# Side-chain swaps in a minibinder against a MORN repeat protein

A tryptophan on a β-strand, accompanied by a methionine and an isoleucine, was the landmark of the site studied here. The target was a MORN repeat variant from Bacteroidales, possibly a single domain of it, and the binder was a helical protein of 64 residues.

Target sequence: MKPRVDSRVETIRREITKSRIDEVVGDIYIIYTSAKIGFGEAIYDKGSYFKVVKNYYPSKSIETKGVAFNEGTPVGIWYYFDESGHLTKEENSDEGYDFSPDDIIAYCVKHKIKLPKGYHDSGFHTRVMKQELDGKKVWTIWHQVVGDKIEEIVLDGKTGRELKKRIIPFHNP

Starting binder: MVEILFELFEFNKQNIQEQYDVALELAKIFPSIKSEKIKKRILEILEIVFDEEKIEELIFGSDR

Co-folded model of the target and the binder:
Amino acid sequence: MKPRVDSRVETIRREITKSRIDEVVGDIYIIYTSAKIGFGEAIYDKGSYFKVVKNYYPSKSIETKGVAFNEGTPVGIWYYFDESGHLTKEENSDEGYDFSPDDIIAYCVKHKIKLPKGYHDSGFHTRVMKQELDGKKVWTIWHQVVGDKIEEIVLDGKTGRELKKRIIPFHNP
Amino acid sequence: MVEILFELFEFNKQNIQEQYDVALELAKIFPSIKSEKIKKRILEILEIVFDEEKIEELIFGSDR
């Protein structure tokens, strides 16, 4: 189930007293982040493949918000605001991706690739990205396979056709 | 693995929480990186997310 995000201006809901604050309310896991570039809020639901993401200016006014895969790319409509609180842009992050986020979920289920639901704090988890390679919109999936290796799968953004697969070394240089 | 982290940072620039987490992971692996070019890139990323005092703590603080 995909969470909802609207176009309303907002301010971060709590005082951020340290660089990271974790909050749990039932099945909801919330991470507040304070960094040089502003504040982040990520809201995970235990039963969902998707999280709500909110980014705030250092002034605490909303800068951008939308939905993303728990470990991955934005999906759906994202909303952008200036520091005065005016909505300046709505962006369909799925533009050109006829093979949809739901199609990615189905692909992962079919191929026994474990897409994370809810929040997971450690280890490498399957990540899903939108990329452009040579002007073509693609999905890139990174998931761990046996032997601490990462398999990279590239799918055509329009059709979901597998364009390439490769094994990437998991070890750092 | 470091290349995956670089790509995640660049493609998730509209997600402060994700960029923060990626930067932390880059800081953790920094001591094990042999390439000076890669080390320089990691430091550039850390400077986007953290102030200088925090960077020093993340990279050198555990040695003290």

All structures, and all verdicts on how a swap affected binding, came from computation rather than measurement.

Initially, the binder's first helix lay against target Trp142, Met129 and Ile150. The following loop and second helix met the strands around target Asn55, while the third helix formed backbone hydrogen bonds with target Lys36. Each variant was built from, and compared with, the best design so far. Swaps were carried forward only where stated.

## 1. Positions 7 and 12

The first variant had serine in place of Glu7 and aspartate in place of Asn12. In the first helix, Glu7 had hydrogen-bonded to target Gln131 and rested on Trp142; loop residue Asn12 had grazed target Gly72. Predicted binding was essentially unchanged. Ser7 only brushed the former partners and Asp12 had none, suggesting that these contacts were dispensable.

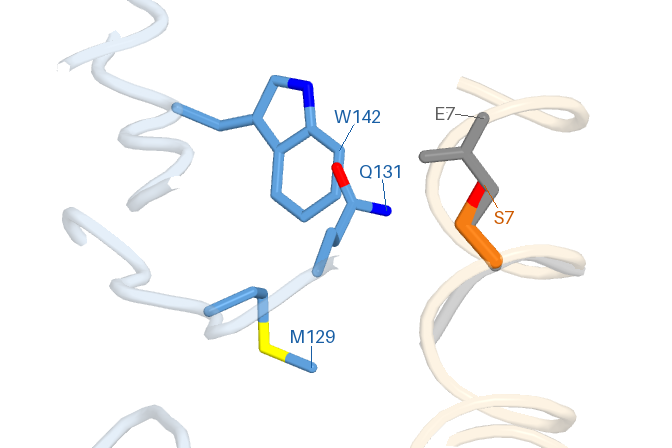
Serine (orange) in place of Glu7 (gray), with target Met129, Gln131 and Trp142 (blue). Each close-up shows one of several predicted models, with close polar atoms joined by dashes; the text goes by what most predictions agree on, which may be fewer bonds.

## 2. Positions 18 and 51

Aspartate in place of Glu18 came with glutamate in place of Asp51. Glu18, in the second helix, had paired with target Arg127 near the like-charged Glu71; loop residue Asp51 had skimmed target Lys36. Predicted binding held level. Asp18 paired with target Lys51 instead, and Glu51 leaned on Lys36, so one salt bridge may have replaced another.

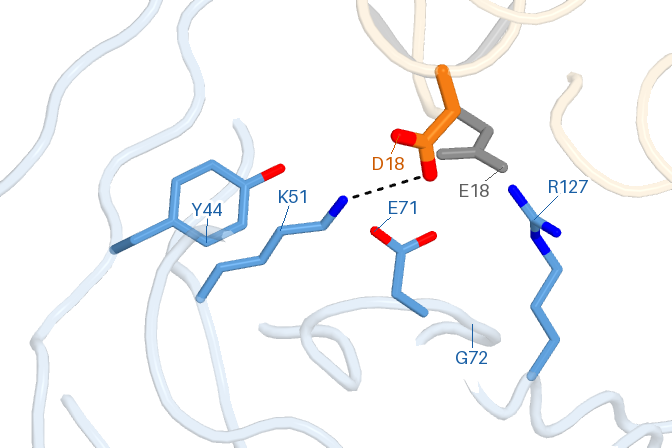
Aspartate in place of Glu18, with target Lys51, Glu71 and Arg127.

## 3. Position 47

Proline went in place of Glu47, a third-helix residue whose backbone had hydrogen-bonded to target Lys36. The swap left predicted binding about the same. That bond disappeared, as did the contact of binder Leu8 with target Met129, so neither seemed essential.

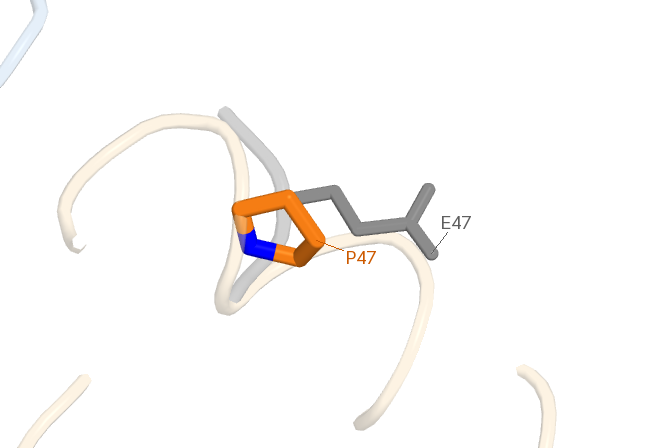
Proline in place of Glu47, with no target residue near enough to draw.

## 4. Positions 15 and 20

This variant carried valine in place of Asn15 and leucine in place of Tyr20. Loop residue Asn15 had touched target Val53; Tyr20, in the second helix, had contacted target Thr33 and hydrogen-bonded to Ser19. No appreciable change in predicted binding followed. Val15 and Leu20 kept the contacts with target Val53 and Thr33, which perhaps sufficed.

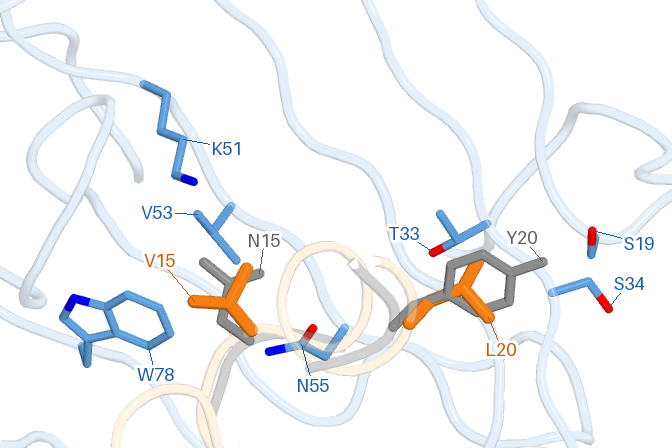
Leucine in place of Tyr20 and valine in place of Asn15, with target Ser19, Thr33 and Val53.

## 5. Position 20

Threonine in place of Tyr20 removed the ring that had reached target Ser19 and Thr33. Predicted binding improved, and the swap was kept. Thr20 still met target Thr33, which binder Gln17 now touched too. Since the leucine variant had made both contacts without benefit, a small, polar side chain may simply have fitted better.

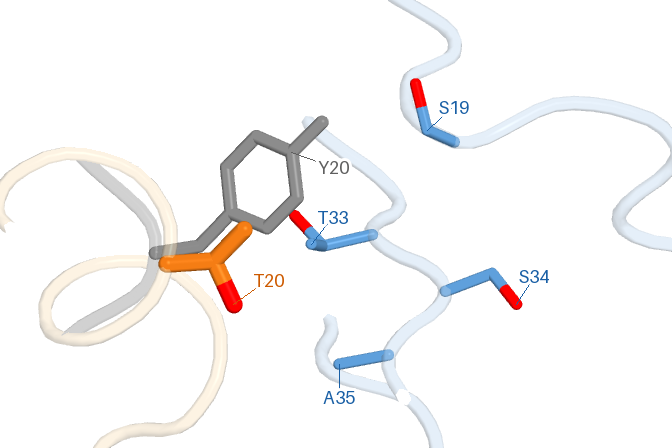
Threonine in place of Tyr20, with target Ser19 and Thr33.

## 6. Positions 15 and 47

Tyrosine was put in place of both Asn15, which had rested on target Val53, and Glu47, whose backbone had bonded to target Lys36. Predicted binding was greatly reduced, and the binder could not be placed reliably. Crowding at position 15 was a plausible cause, but either tyrosine could have been responsible.

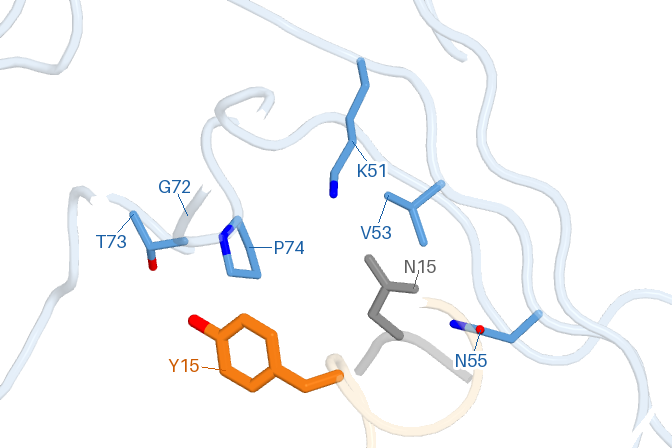
Tyrosine in place of Asn15, overlaid on the earlier pose, with target Lys51, Val53 and Asn55.

## 7. Positions 8 and 15

Isoleucine in place of Leu8 accompanied aspartate in place of Asn15. In the first helix, Leu8 had lain against target Arg127 and Trp142; Asn15 had touched target Val53. The pair improved predicted binding and was carried forward. Those contacts persisted, and Asp15 added a salt bridge to target Lys51. This charge pairing was the likelier explanation, although neither swap was tested alone.

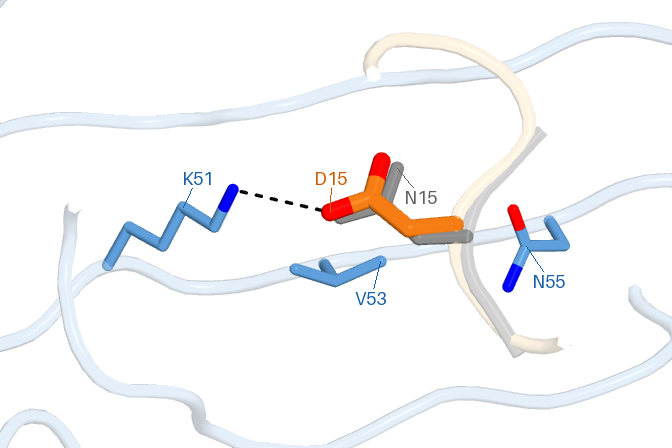
Aspartate in place of Asn15, with target Lys51, Val53 and Asn55.

## 8. Positions 4 and 7

The first helix received valine in place of Ile4 and leucine in place of Glu7. Both old residues had touched target Trp142, and Ile4 also Phe170. Predicted binding stayed much as it was. Leu7 covered the tryptophan while Val4 met target Phe124 and Phe170, probably preserving comparable nonpolar contact.

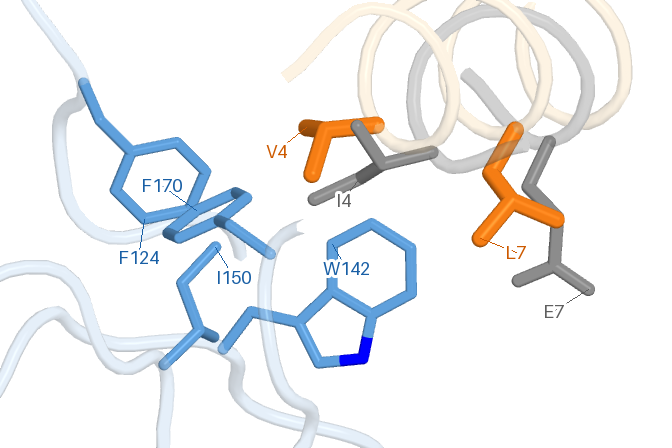
Valine in place of Ile4 and leucine in place of Glu7, with target Phe124, Trp142 and Phe170.

## 9. Positions 3 and 17

Next came isoleucine in place of Glu3 and asparagine in place of Gln17. Glu3, in the first helix, had lacked a stable partner; Gln17, in the second, had touched target Ile31 and Ala42 and hydrogen-bonded to Tyr44. Predicted binding was effectively unaltered. Ile3 remained free, while Asn17 bonded to target Thr33 and the Ile31 backbone, apparently an even exchange.

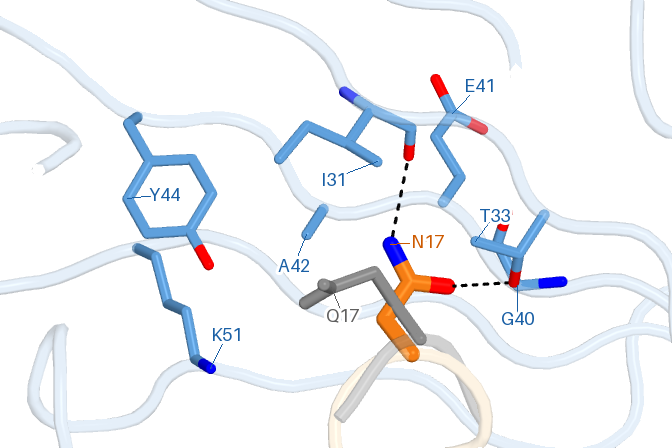
Asparagine in place of Gln17, with target Ile31, Thr33 and Tyr44.

## 10. Positions 14 and 17

Histidine in place of Gln14 was combined with proline in place of Gln17. Loop residue Gln14 had contacted target Asn55, Trp78 and Tyr80, and Gln17 had reached target Ile31, Ala42 and Tyr44. With predicted binding improved, this became the best design so far.

His14 lost target Tyr80 but added contact with Pro74 and a hydrogen bond to the Gly72 backbone. Pro17 settled on target Gly40, Glu41 and Ala42. Proline often suits the start of a helix, and its compact ring may have fitted the flat surface around glycine, although the two contributions could not be separated.

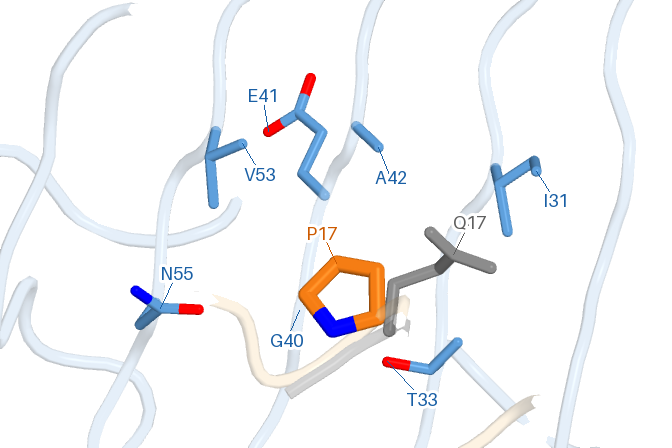
Proline in place of Gln17, with target Gly40, Glu41 and Ala42.

## 11. Positions 11 and 47

This variant had leucine in place of Phe11 and serine in place of Glu47. Phe11, in the first helix, had covered target Met129 and Gln131; the Glu47 backbone had bonded to target Lys36. Predicted binding was reduced. Both replacements kept those partners, although contacts with target His171, Ile150 and Ser19 lapsed elsewhere. Leucine may have been a poor substitute for the broad aromatic face, but serine could also have contributed.

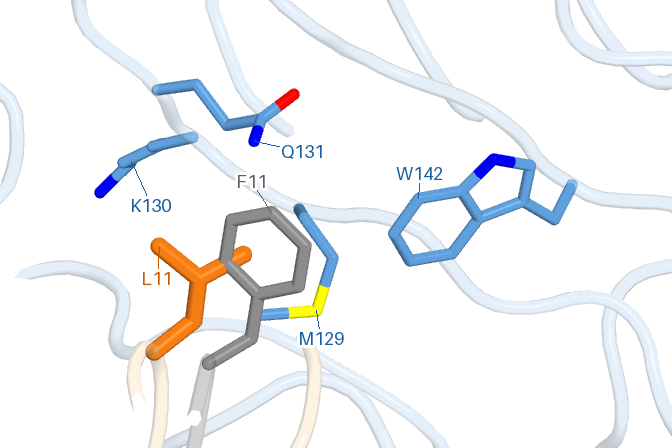
Leucine in place of Phe11, with target Met129, Gln131 and Trp142.

## 12. Position 37

Glutamate in place of Lys37 reversed a third-helix charge that had no lasting contact with the target. Predicted binding scarcely moved. Glu37 found no partner either, so the charge there probably mattered little.

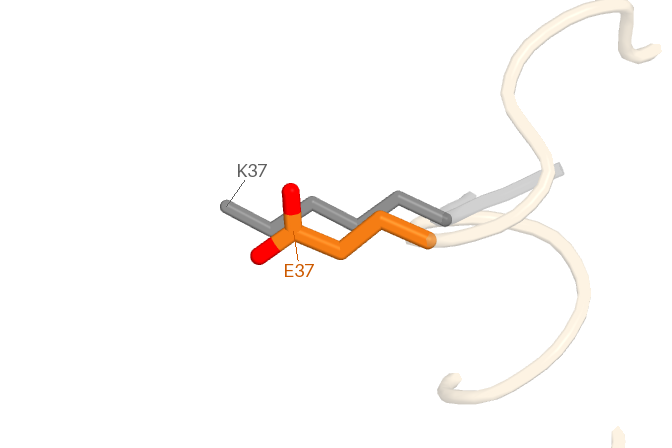
Glutamate in place of Lys37, with no target residue near enough to draw.

## 13. Positions 3 and 51

Arginine went in place of Glu3, which by now rested on target His171, and serine in place of Asp51, which had grazed target Lys36. Together they reduced predicted binding. Neither new residue held a contact, and binder Phe50 left target Ala35. Losing the acid at position 3 was a possible cause, though not an isolated one.

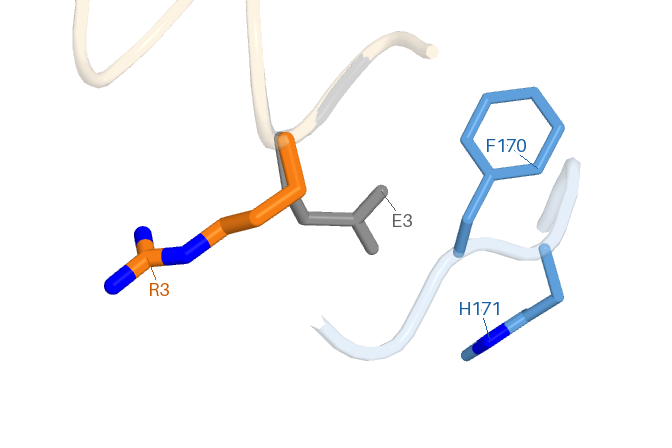
Arginine in place of Glu3, with target Phe170 and His171.

## 14. Positions 7 and 12

Lysine in place of Glu7 was paired with serine in place of Asn12. Glu7 had lain on target Trp142, while Asn12 had brushed target Gly72 and Arg127. Predicted binding improved, and both swaps were retained. Lys7 stayed on the tryptophan, Ser12 had no steady partner, and binder Gln19 gained contact with target Ile37. A cation may have suited the electron-rich indole ring, but the contacts did not establish which swap helped.

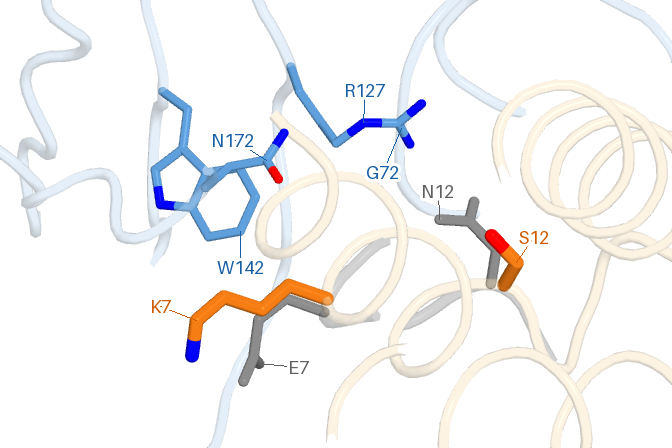
Lysine in place of Glu7 and serine in place of Asn12, with target Gly72, Arg127 and Trp142.

## 15. Positions 3 and 33

Aspartate in place of Glu3 shortened the side chain touching target His171; lysine in place of Ile33 altered a loop residue then lacking stable contacts. Predicted binding remained comparable. Asp3 touched target Phe170 and His171 and bonded to the latter's backbone, while Lys33 grazed target Pro173. Keeping the negative charge may have been enough.

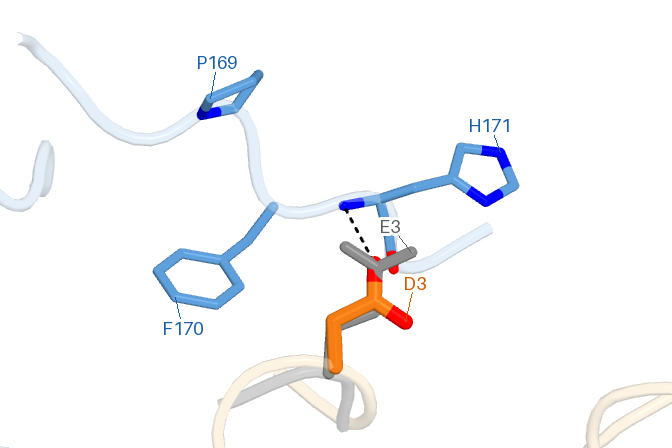
Aspartate in place of Glu3, with target Pro169, Phe170 and His171.

## 16. Position 4, arginine

Arginine was placed in the first helix in place of Ile4, which had nestled among target Phe124, Trp142 and Ile150. The result was reduced predicted binding. Arg4 retained only Phe124, presumably because a charged group suited this nonpolar patch poorly.

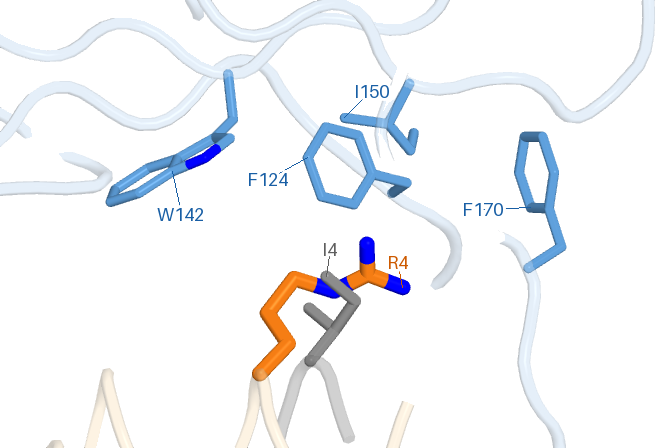
Arginine in place of Ile4, with target Phe124, Trp142 and Ile150.

## 17. Position 4, leucine

Leucine in place of Ile4 changed the branching of the side chain facing target Phe124, Trp142 and Ile150. Predicted binding was about unchanged. Leu4 kept these partners and added target Phe170, suggesting, as valine had, that nonpolar character counted more than exact shape.

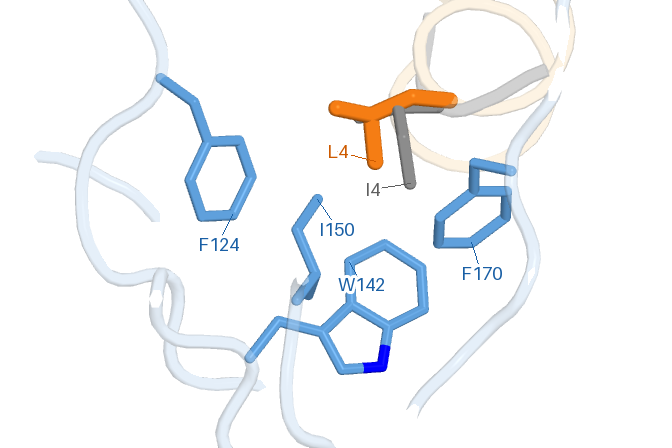
Leucine in place of Ile4, with target Phe124, Trp142, Ile150 and Phe170.

## 18. Position 3

Glutamine in place of Glu3 neutralized the side chain resting on target His171. Predicted binding was sharply reduced. The binder shifted, Gln3 moved onto target Trp142, and binder Ile4 lost target Phe124. The acid may have helped position this helix, but isoleucine had been tolerated before the His171 contact formed, and the contacts did not explain so large a loss.

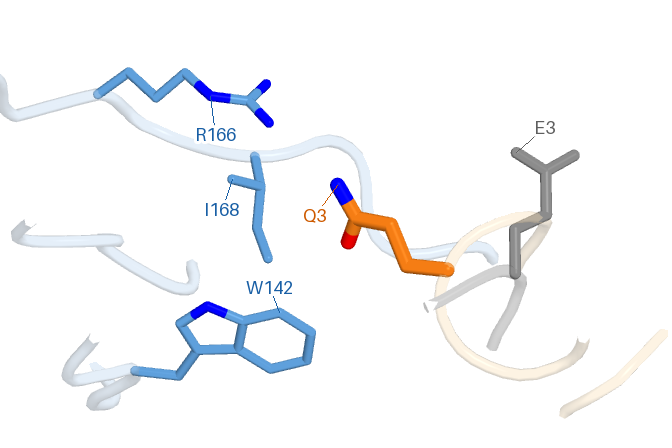
Glutamine in place of Glu3, with the old binder overlaid on the new pose beside target Trp142, Arg166 and Ile168.

## 19. Positions 11 and 24

Alanine in place of Phe11 came with histidine in place of Leu24. Phe11 had spanned target Met129, Gln131 and Trp142; Leu24, in the second helix, had touched target Ser19. This combination reduced predicted binding. Neither replacement held a contact. Loss of the ring was a likely cause, consistent with variant 11, though again a second swap was present.

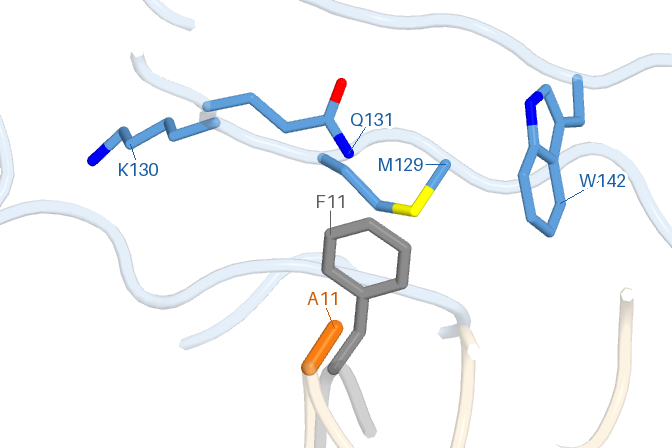
Alanine in place of Phe11, with target Met129, Gln131 and Trp142.

## What the predictions favored

Variant 14 was the best design overall, with predicted binding greatly improved over the start. It had acquired Lys7, Ile8, Ser12, His14, Asp15, Pro17 and Thr20, and its interface was modelled with confidence.

Final binder: MVEILFKIFEFSKHDIPEQTDVALELAKIFPSIKSEKIKKRILEILEIVFDEEKIEELIFGSDR

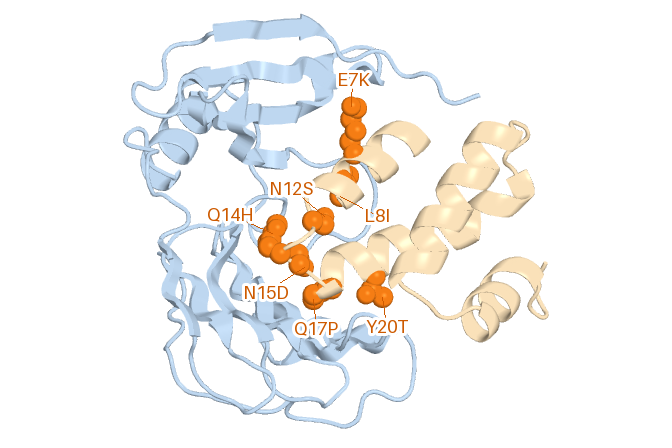
The final complex, with the target pale blue, the binder pale orange and the changed side chains as orange spheres.

Around target Trp142, the predictions favored an aliphatic residue at binder position 4, phenylalanine at 11 and possibly lysine at 7. In the later designs they also preferred an acid at position 3, beside target His171.

Centrally, binder residues 14 and 16 held target Asn55 through their backbones. The favored neighbors were histidine at 14 against target Pro74 and Trp78, aspartate at 15 facing target Lys51, proline at 17 over target Gly40, and threonine at 20 against target Thr33; only threonine's benefit was isolated. Binder Glu18 and Asp21 supplied acids for target Arg127 and Arg20.

The predictions argued against arginine at position 4 and glutamine at 3. Less certainly, because the swaps came in pairs, they disfavored arginine at 3, smaller side chains at 11, and tyrosines at 15 and 47 together.